Designing a minibinder against a DUF4345 domain-containing protein

The target is a DUF4345 domain-containing protein, with this sequence: MNPLATLGRTVGYVCMAIGGLQLIGGTRVEPGMDGGDPTVDSHVRFMGSVFIAYGLAWVSVGSAPQPDVTRMRLLAGLMAAGGVGRLITRATLGRPHRFHDVLLATELTAPLVVEVVARRQP

The starting minibinder is: DEEEEEEEFDEDGYIFLYLVYYIVLRAAAEFGDPDDEDDVIAAEAAYDVAKAWYKLAKNDDDDDDDDEAVDDVFEAFVAVVAQVLKAAEEDEDA

Modelled complex:
């Protein structure tokens, strides 16, 4: 079994599941929101579809005959950039729902996880 | 995934989670390997994460009791990461 393929498929399927939920449910499926502003709801649904595509990219990289470490590093870097965005919110507007701390931790550590797994792909 | 009698969601919850389940199954069928047990485990984990996420969203965070729902989702993420990292360390030391 190829650990890099497992990582890419697992992260990819998780992202697609979450993105699909966001696309279908909008702000109704966002922890800490109570129906939300229609503008925010519209944005959440669009970003859900983008997250599905992002998940497909992880799956595609992991499912390639030779998983592309450079592309997986890029995908993990984009996840960490999202975590930086959460930090900006915390610094400028205050702390969102506590669940976003879980997302932040996961997103900022994603590049490290990729690097540890990639070492098995000399 | 529980038997249909065990999990109880509102009407919207059943629809949302069914569609998420379908999305994950189609992705696994198109890009995965149905003979690879790790791929099946990954698809199941993705659905479980979406289910936990939906439950958290429906609990309305009005007090500290919802911290356990957040912890459950966090533990699911950590367990997936730890399993992948442990497998990588045990198989290779390069």
């Amino acid at each position: 079994m190829n650990p890099l393929a497992t990582l890419g498929r697992t992260v990819g399927y998780v992202c697609m599941a979450i993105g699909g939920l966001q696309l279908i449910g909008g702000t109704r499926v966002e922890p800490g929101m109570d129906g939300g502003d229609p503008t925010v709801d519209s944005h959440v649904r669009f970003m859900g579809s983008v997250f599905i595509a992002y998940g497909l990219a992880w799956v595609s990289v992991g499912s390639a005959p030779q998983p592309d470490v450079t592309r997986m590093r890029l995908l993990a870097g984009l996840m960490a950039a999202g975590g930086v965005g959460r930090l900006i919110t915390r610094a400028t507007l205050g702390r969102p729902h506590r669940f976003h701390d879980v997302l932040l931790a996961t997103e900022l550590t994603a590049p490290l996880v990729v690097e540890v797994v990639a070492r098995r792909q000399p | 995934d529980e038997e249909e009698e065990e999990e109880e969601f509102d009407e919207d919850g059943y629809i949302f989670l069914y569609l998420v389940y379908y999305i994950v199954l189609r992705a696994a069928a198109e890009f995965g390997d149905p003979d690879d047990e790790d791929d099946v485990i990954a698809a199941e984990a993705a659905y479980d994460v979406a289910k936990a996420w939906y439950k958290l969203a429906k609990n309305d965070d009005d007090d500290d009791d919802d911290d356990e729902a957040v912890d459950d989702v966090f533990e699911a993420f950590v367990a997936v990461v730890a399993q992948v990292l442990k497998a990588a360390e045990e198989d290779e030391d390069a």

All structures and binding effects described here are computed, and none has been measured.

Let's talk about D12Y. It is predicted to hurt binding. Asp12, in the binder's first helix, lies against the target's Arg28 and forms a salt bridge with it. Tyrosine gives up the negative charge, which may be the cost, but the mutant's modelled pose is too uncertain to say what the ring does. The starting design remains the running best.

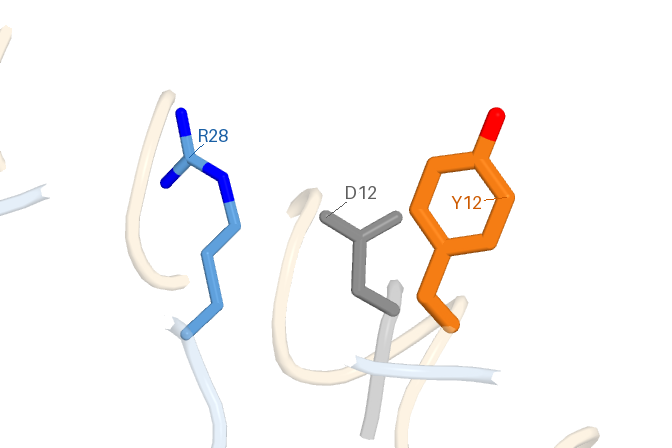
D12Y is shown beside the target's Arg28, with the old side chain in gray, the new one in orange and target residues in blue. These views use one predicted model apiece and draw its polar contacts as dashes; the description keeps to bonds found in a majority of the models.

By the model's reckoning, the D38Y/A43M mutant is a stronger binder than the running best. In the second helix, Asp38 only grazes the target's Thr6, and Ala43 hardly reaches its Tyr13. Now Tyr38 rests on the target's Met1 and Met43 on Tyr13, while the binder's Ile23 and Ala87 pick up the target's Met16 and Thr6, respectively. Longer, more hydrophobic side chains probably fill unused space, though I cannot divide the credit between them. Both are carried forward.

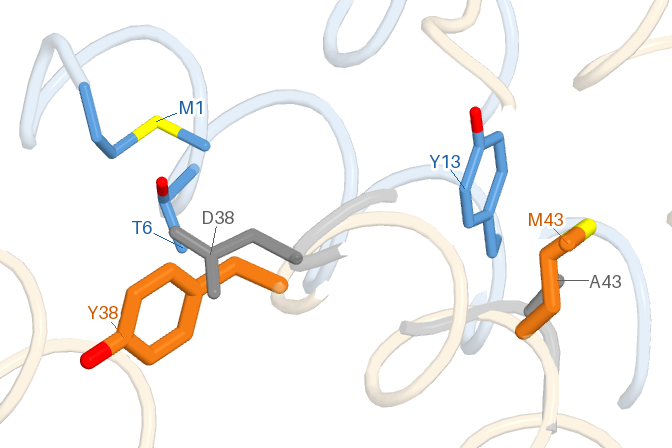
D38Y/A43M is shown with the target's Met1, Thr6 and Tyr13.

The model estimates that F16I boosts binding. Phe16, in the first helix, spreads across the target's Leu21, Ile24, Gly25 and Val29, whereas isoleucine keeps only Ile24. The contacts alone do not explain a gain from touching less. Perhaps the compact side chain lets the helix settle more comfortably on this nonpolar patch. Ile16 joins the running best.

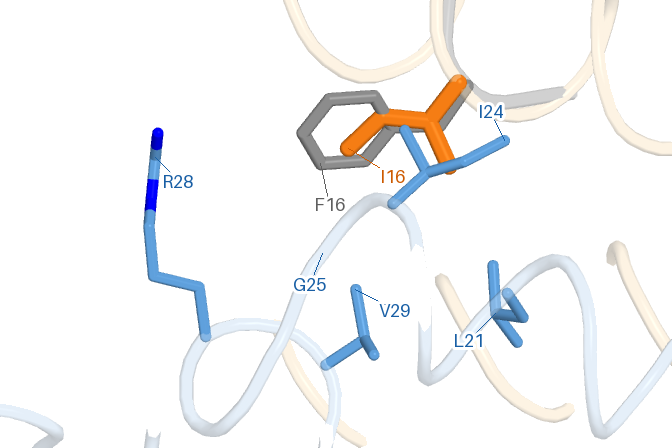
F16I is shown with the target's Leu21, Ile24, Gly25, Arg28 and Val29.

My guess from the prediction is that D91A strengthens binding. Position 91, near the end of the third helix, sits against the target's Pro3 before and after. The binder's Ala88 shifts from Pro3 to the target's Val117, and its Val70 loses touch with the target's Phe99. A proline ring offers a carboxylate nothing to pair with, so a small, helix-friendly methyl group is plausibly the better neighbor. This replacement is kept too.

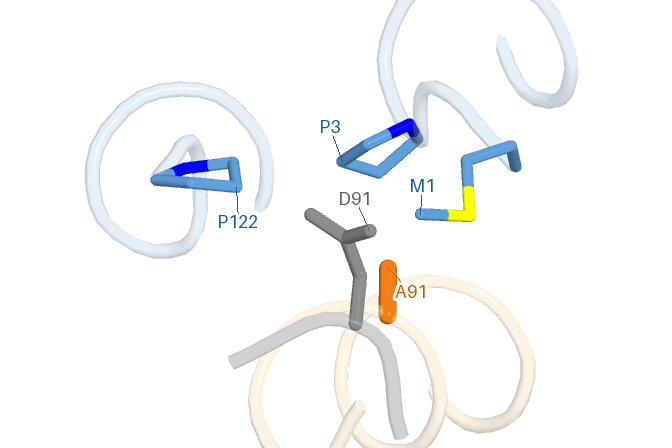
D91A is shown with the target's Met1, Pro3 and Pro122.

Let's talk about V73F. It is expected to hurt binding badly. Val73, in the third helix, touches the target's Phe99, and phenylalanine extends that to Val102 and Leu103. However, the binder's Phe77 loses the target's Ile18 and Leu103, and its Val80 loses the target's Val14. I suspect the new ring crowds Phe77 and props the helix away from the surface. Val73 stays.

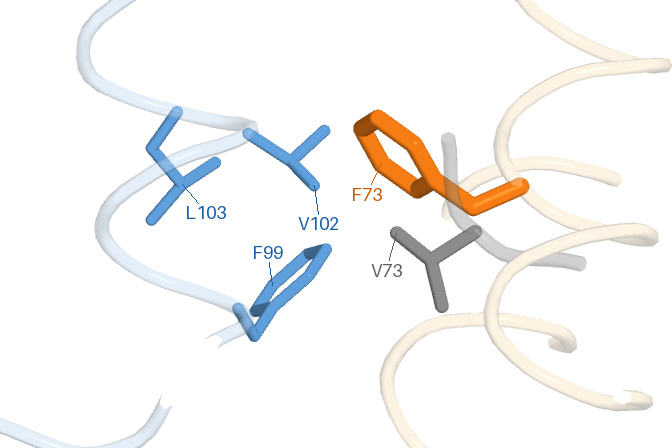
V73F is shown with the target's Phe99, Val102 and Leu103.

By the model's reckoning, the V84M mutant binds more weakly than the running best. Val84, farther along the same helix, nestles against the target's Leu7 and Thr10. Methionine keeps both and reaches Val11 as well, so no lost contact accounts for the result. Ordering a long, flexible chain may cost more than the extra reach earns. Valine is retained.

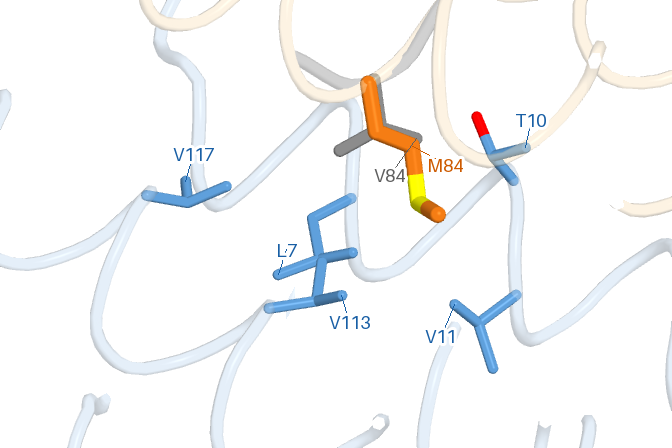
V84M is shown with the target's Leu7, Thr10, Val11, Val113 and Val117.

The model estimates that L56Y sharply diminishes binding. Leu56, late in the second helix, fits against the target's Pro31, His97 and Phe99. Tyrosine holds on to the first two and hydrogen-bonds to His97, but leaves Phe99. Amid other shifts, the binder's Val49 and Phe77 lose the target's Val14 and Ile18, respectively. The hydrogen bond seems a poor exchange for leucine's nonpolar fit, and Leu56 stays.

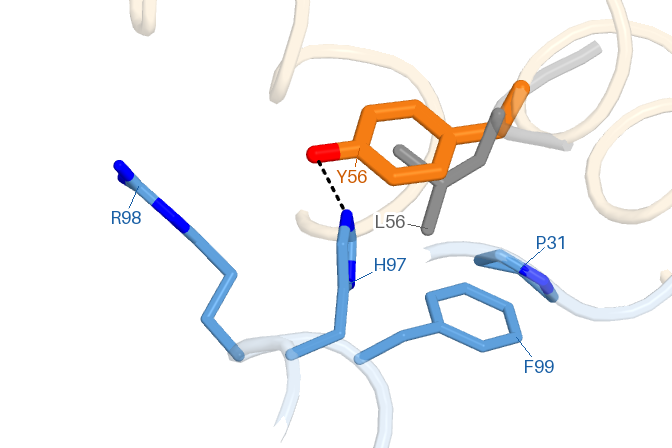
L56Y is shown with the target's Pro31, His97, Arg98 and Phe99.

My guess, going by the model, is that D39W greatly weakens binding. Asp39, early in the second helix, forms a salt bridge with the target's Arg9 and both leans on and hydrogen-bonds to its Tyr13. Tryptophan, for all its size, only brushes Tyr13. Some nonpolar contacts come and go elsewhere, but the likely cost is the loss of a carboxylate that satisfies both polar partners. The mutant is dropped.

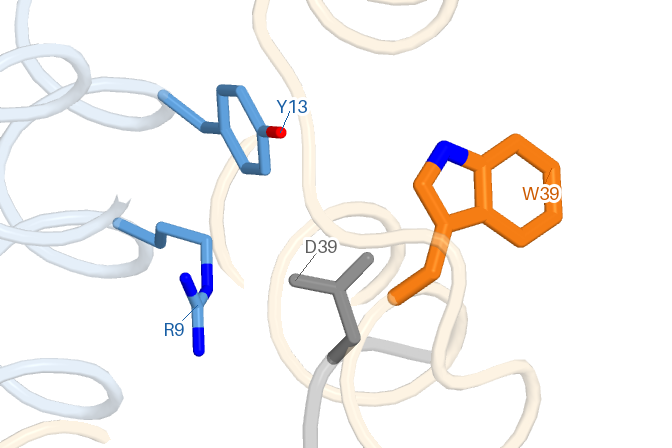
D39W is shown with the target's Arg9 and Tyr13.

Let's talk about D33L/D39S. The pair is predicted to hurt binding severely. Asp33, in the loop after the first helix, scarcely meets the target's Arg9, and leucine there finds the target's Val59. Ser39 hydrogen-bonds to Arg9 but gives up the salt bridge and the hold on Tyr13. The binder's Phe31 also loses its backbone hydrogen bond to the target's Ser63. Given D39W, I suspect the missing Asp39, but Leu33 is not tested alone and may share the blame. Neither is kept.

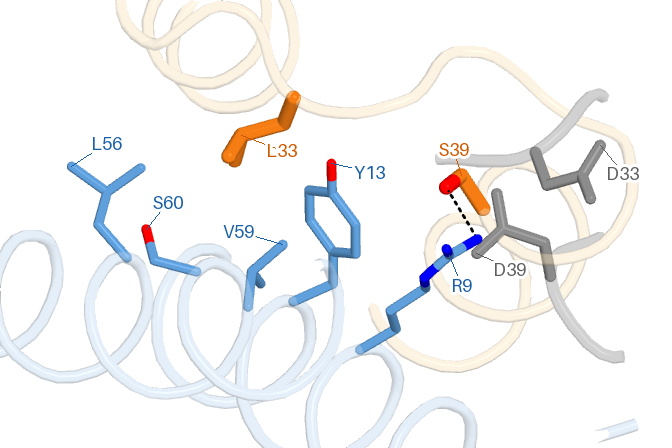
D33L/D39S is shown with the target's Arg9, Tyr13, Leu56, Val59 and Ser60.

By the model's reckoning, the W53L mutant is a far weaker binder than the running best. Trp53, in the second helix, lies among the target's Ile18, Leu21, Pro31, Phe99 and Leu103, and hydrogen-bonds to the backbone of its Val29. Leucine reaches only Ile18, Leu21 and Phe99 and has no side-chain donor. The binder's Phe77 and Val80 lose packing too. Leucine presumably underfills the site and leaves that backbone without its partner, so Trp53 stays.

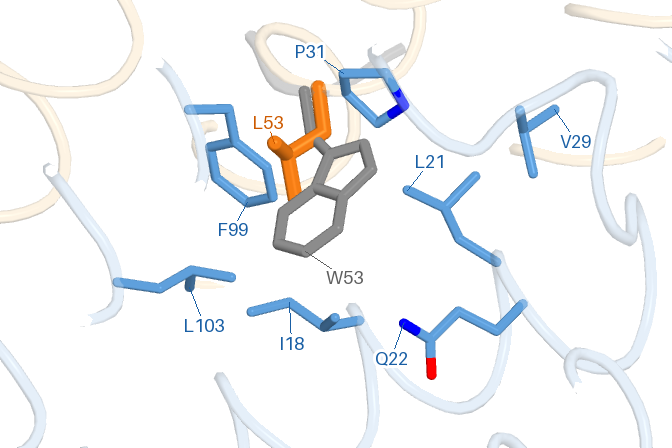
W53L is shown with the target's Ile18, Leu21, Gln22, Val29, Pro31, Phe99 and Leu103.

The model estimates that Q83Y makes little difference to binding. Gln83, in the third helix, makes only glancing contact with the target's Thr10, and tyrosine lies against its Thr6 instead. This looks like a rim position, where there is room for a ring but little to gain from resting it on a small polar residue. The running best keeps glutamine.

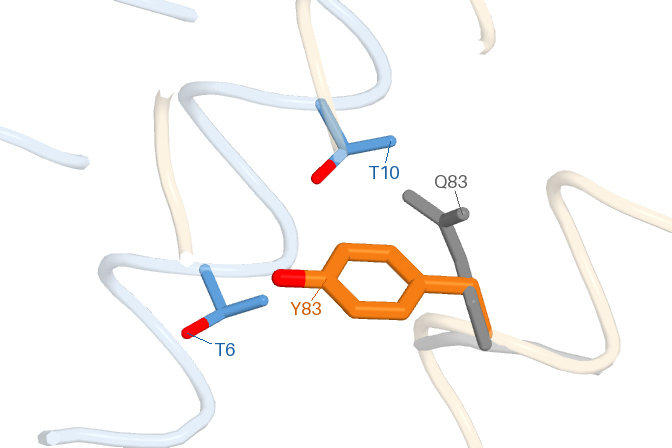
Q83Y is shown with the target's Thr6 and Thr10.

My guess from the computation is that D39K weakens binding a great deal. Lysine still lies along the target's Tyr13, but aspartate's hydrogen bond to that residue and its salt bridge with the target's Arg9 are gone. A positive charge near arginine may add repulsion. Since neutral replacements also fare badly here, the common cause is more likely the absent carboxylate. Asp39 remains.

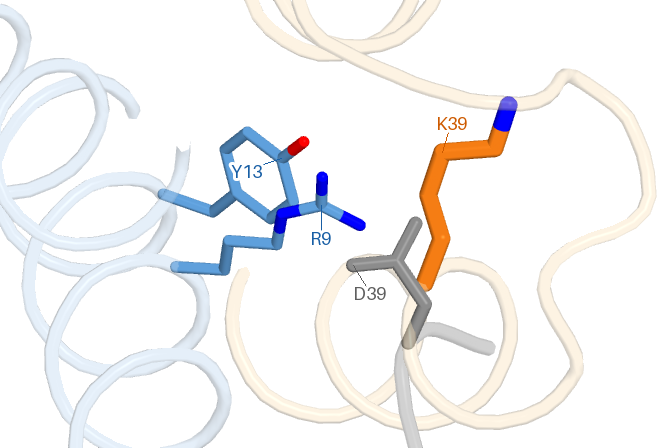
D39K is shown with the target's Arg9 and Tyr13.

Let's talk about A27L. It is predicted to do serious harm to binding. Ala27, in the first helix, tucks against the target's Tyr13 and Met16, while leucine finds no stable partner. The binder's Val24 moves from the target's Tyr13 and Ala17 to Met16, and the binder's Leu25 takes over the vacated contacts. That suggests the helix turns or slides because the site has room for little more than a methyl group. Alanine is retained.

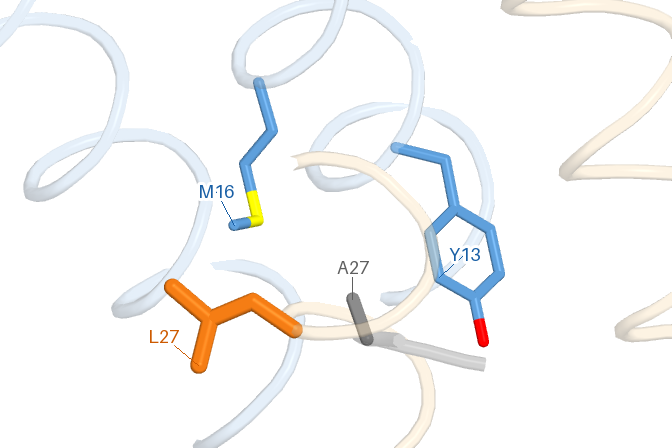
A27L is shown with the target's Tyr13 and Met16.

By the model's reckoning, the A42N mutant binds much more weakly than the running best. Ala42, in the second helix, sits against the target's Thr10 and Tyr13. Asparagine stays on Thr10 and hydrogen-bonds to it but loses Tyr13. The binder's Asp36 gains contacts near the target's N-terminus, while its Val49 and Ala87 lose the target's Val14 and Thr6. The larger side chain probably disturbs a close approach between helices, and it is not kept.

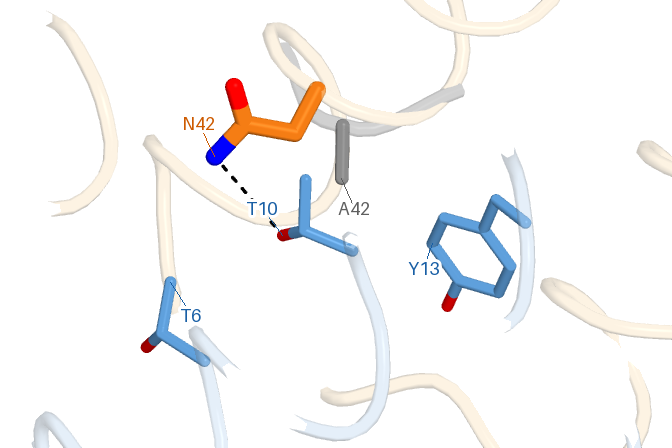
A42N is shown with the target's Thr6, Thr10 and Tyr13.

The model estimates that L17A greatly diminishes binding. Leu17, in the first helix, only skims the target's Leu21, and alanine makes no lasting contact. Elsewhere the binder's Val70 leaves the target's Arg98 and a few new contacts appear, none of which explains so large a drop. Leucine may support the binder's own helical bundle, and with it the residues that do face the target. Leu17 stays.

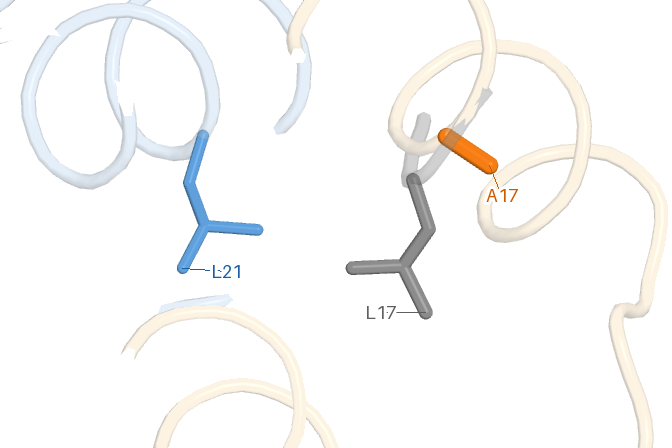
L17A is shown with the target's Leu21.

My guess, on the model's evidence, is that A42I/E92I severely weakens binding. Ile42 keeps alanine's contacts with the target's Thr10 and Tyr13 and adds Arg9. At the end of the third helix, Ile92 still touches the target's Arg120 but cannot make the salt bridge that Glu92 does. The binder's Val49 loses the target's Val14, as in A42N, which hints again at crowding around position 42. The lost charge pair could matter as well, and the two effects cannot be separated. Both replacements are dropped.

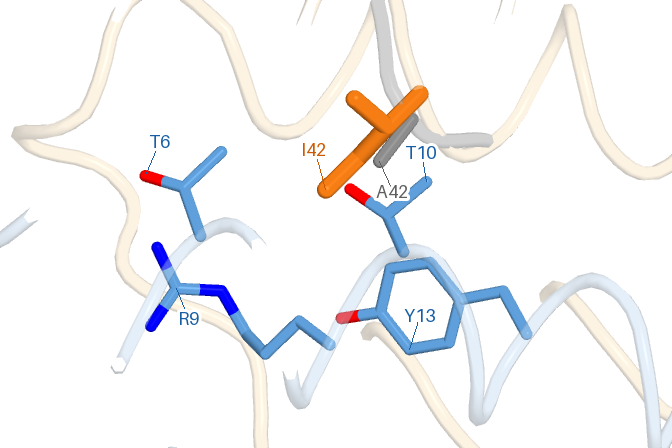
A42I is shown with the target's Thr6, Arg9, Thr10 and Tyr13.

Let's talk about D67Q. It is expected to leave binding about where it is. Asp67, at the start of the third helix, forms a salt bridge with the target's Arg98, which glutamine hardly contacts. An exposed charge pair competes with water and can be worth little overall, which may be the case here. The running best is unchanged.

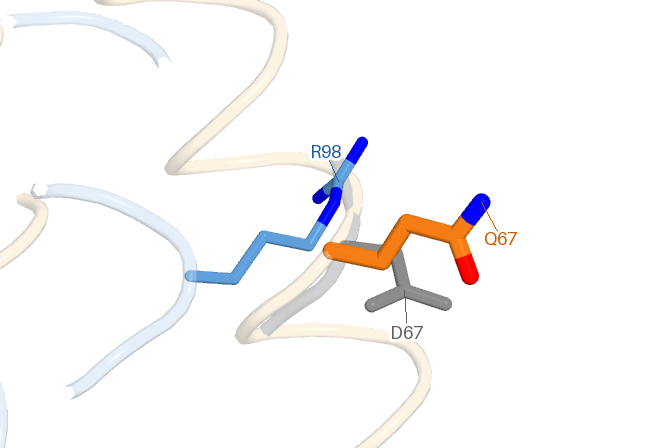
D67Q is shown with the target's Arg98.

By the model's reckoning, the W53F mutant is a much weaker binder than the running best. Phenylalanine keeps the target's Ile18, Leu21, Pro31 and Phe99 and also packs against Val29 and Glu30. Like leucine, though, it misses Leu103 and cannot hydrogen-bond to the Val29 backbone. The binder's Phe77 again loses Ile18, and its Asp12 parts from the target's Arg28. Aromatic character alone seems insufficient, and I infer that the indole's reach, its NH or both matter. Trp53 is retained.

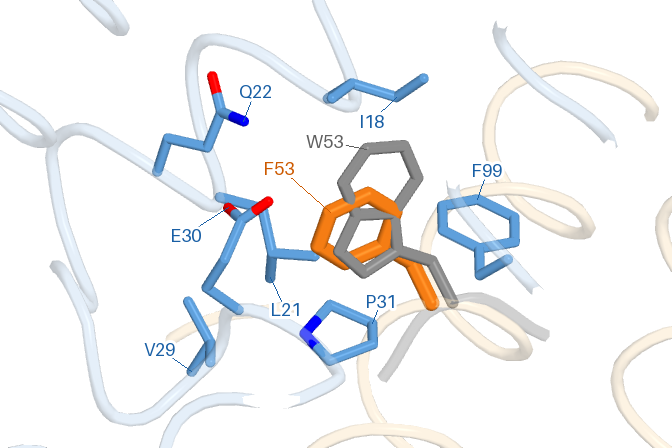
W53F is shown with the target's Ile18, Leu21, Gln22, Val29, Glu30, Pro31 and Phe99.

The model estimates that A46I sharply diminishes binding. Ala46, in the middle of the second helix, lies close against the target's Tyr13 and Val14. With isoleucine there is no reliable placement from which to read new contacts. A branched side chain may simply not fit between the helices, but that is conjecture. Ala46 stays.

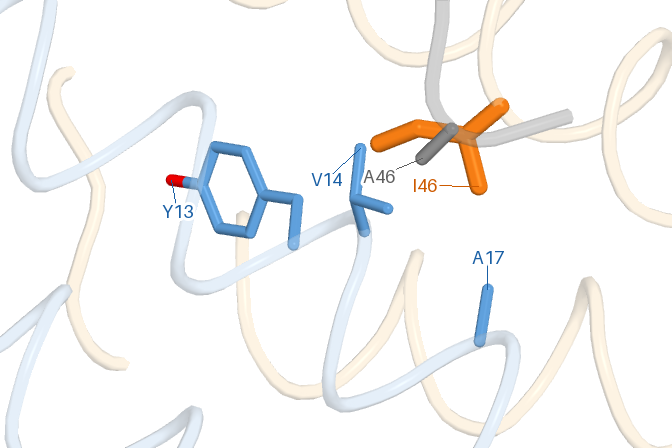
A46I is shown with the target's Tyr13, Val14 and Ala17.

The best design overall carries F16I/D38Y/A43M/D91A. It is predicted to bind far better than the starting design, and its interface is modelled with confidence. In this complex, the binder's Tyr38 rests on the target's Thr6.

Its sequence is: DEEEEEEEFDEDGYIILYLVYYIVLRAAAEFGDPDDEYDVIAMEAAYDVAKAWYKLAKNDDDDDDDDEAVDDVFEAFVAVVAQVLKAAEEAEDA

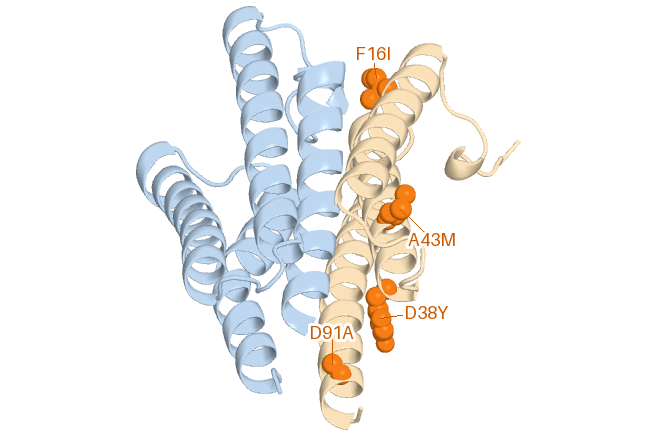
The whole final complex is shown with the target in pale blue, the binder in pale orange and the side chains that differ from the start as orange spheres.

The predictions favor a largely nonpolar interface with well-placed polar anchors. At binder position 53 they favor tryptophan, which spans the target's hydrophobic site around Ile18, Leu21, Phe99 and Leu103 and hydrogen-bonds to the Val29 backbone. At position 39 they favor aspartate, paired with the target's Arg9 and Tyr13. The binder's Asp12, opposite the target's Arg28, also looks worth keeping, whereas the salt bridge from Asp67 appears dispensable and that from Glu92 is never tested alone.

Around the target's Tyr13, the predictions favor alanine at binder positions 27, 42 and 46, with room for Tyr38 and Met43, which are supported only as a pair. Moderate aliphatic side chains suit positions 16, 56, 73 and 84, alanine suits position 91 against the target's Pro3, and Leu17 seems needed despite its slight contact. What the predictions warn against is removing the anchors or adding bulk where the fit is already close, since a larger side chain can gain contacts of its own while costing its neighbors theirs.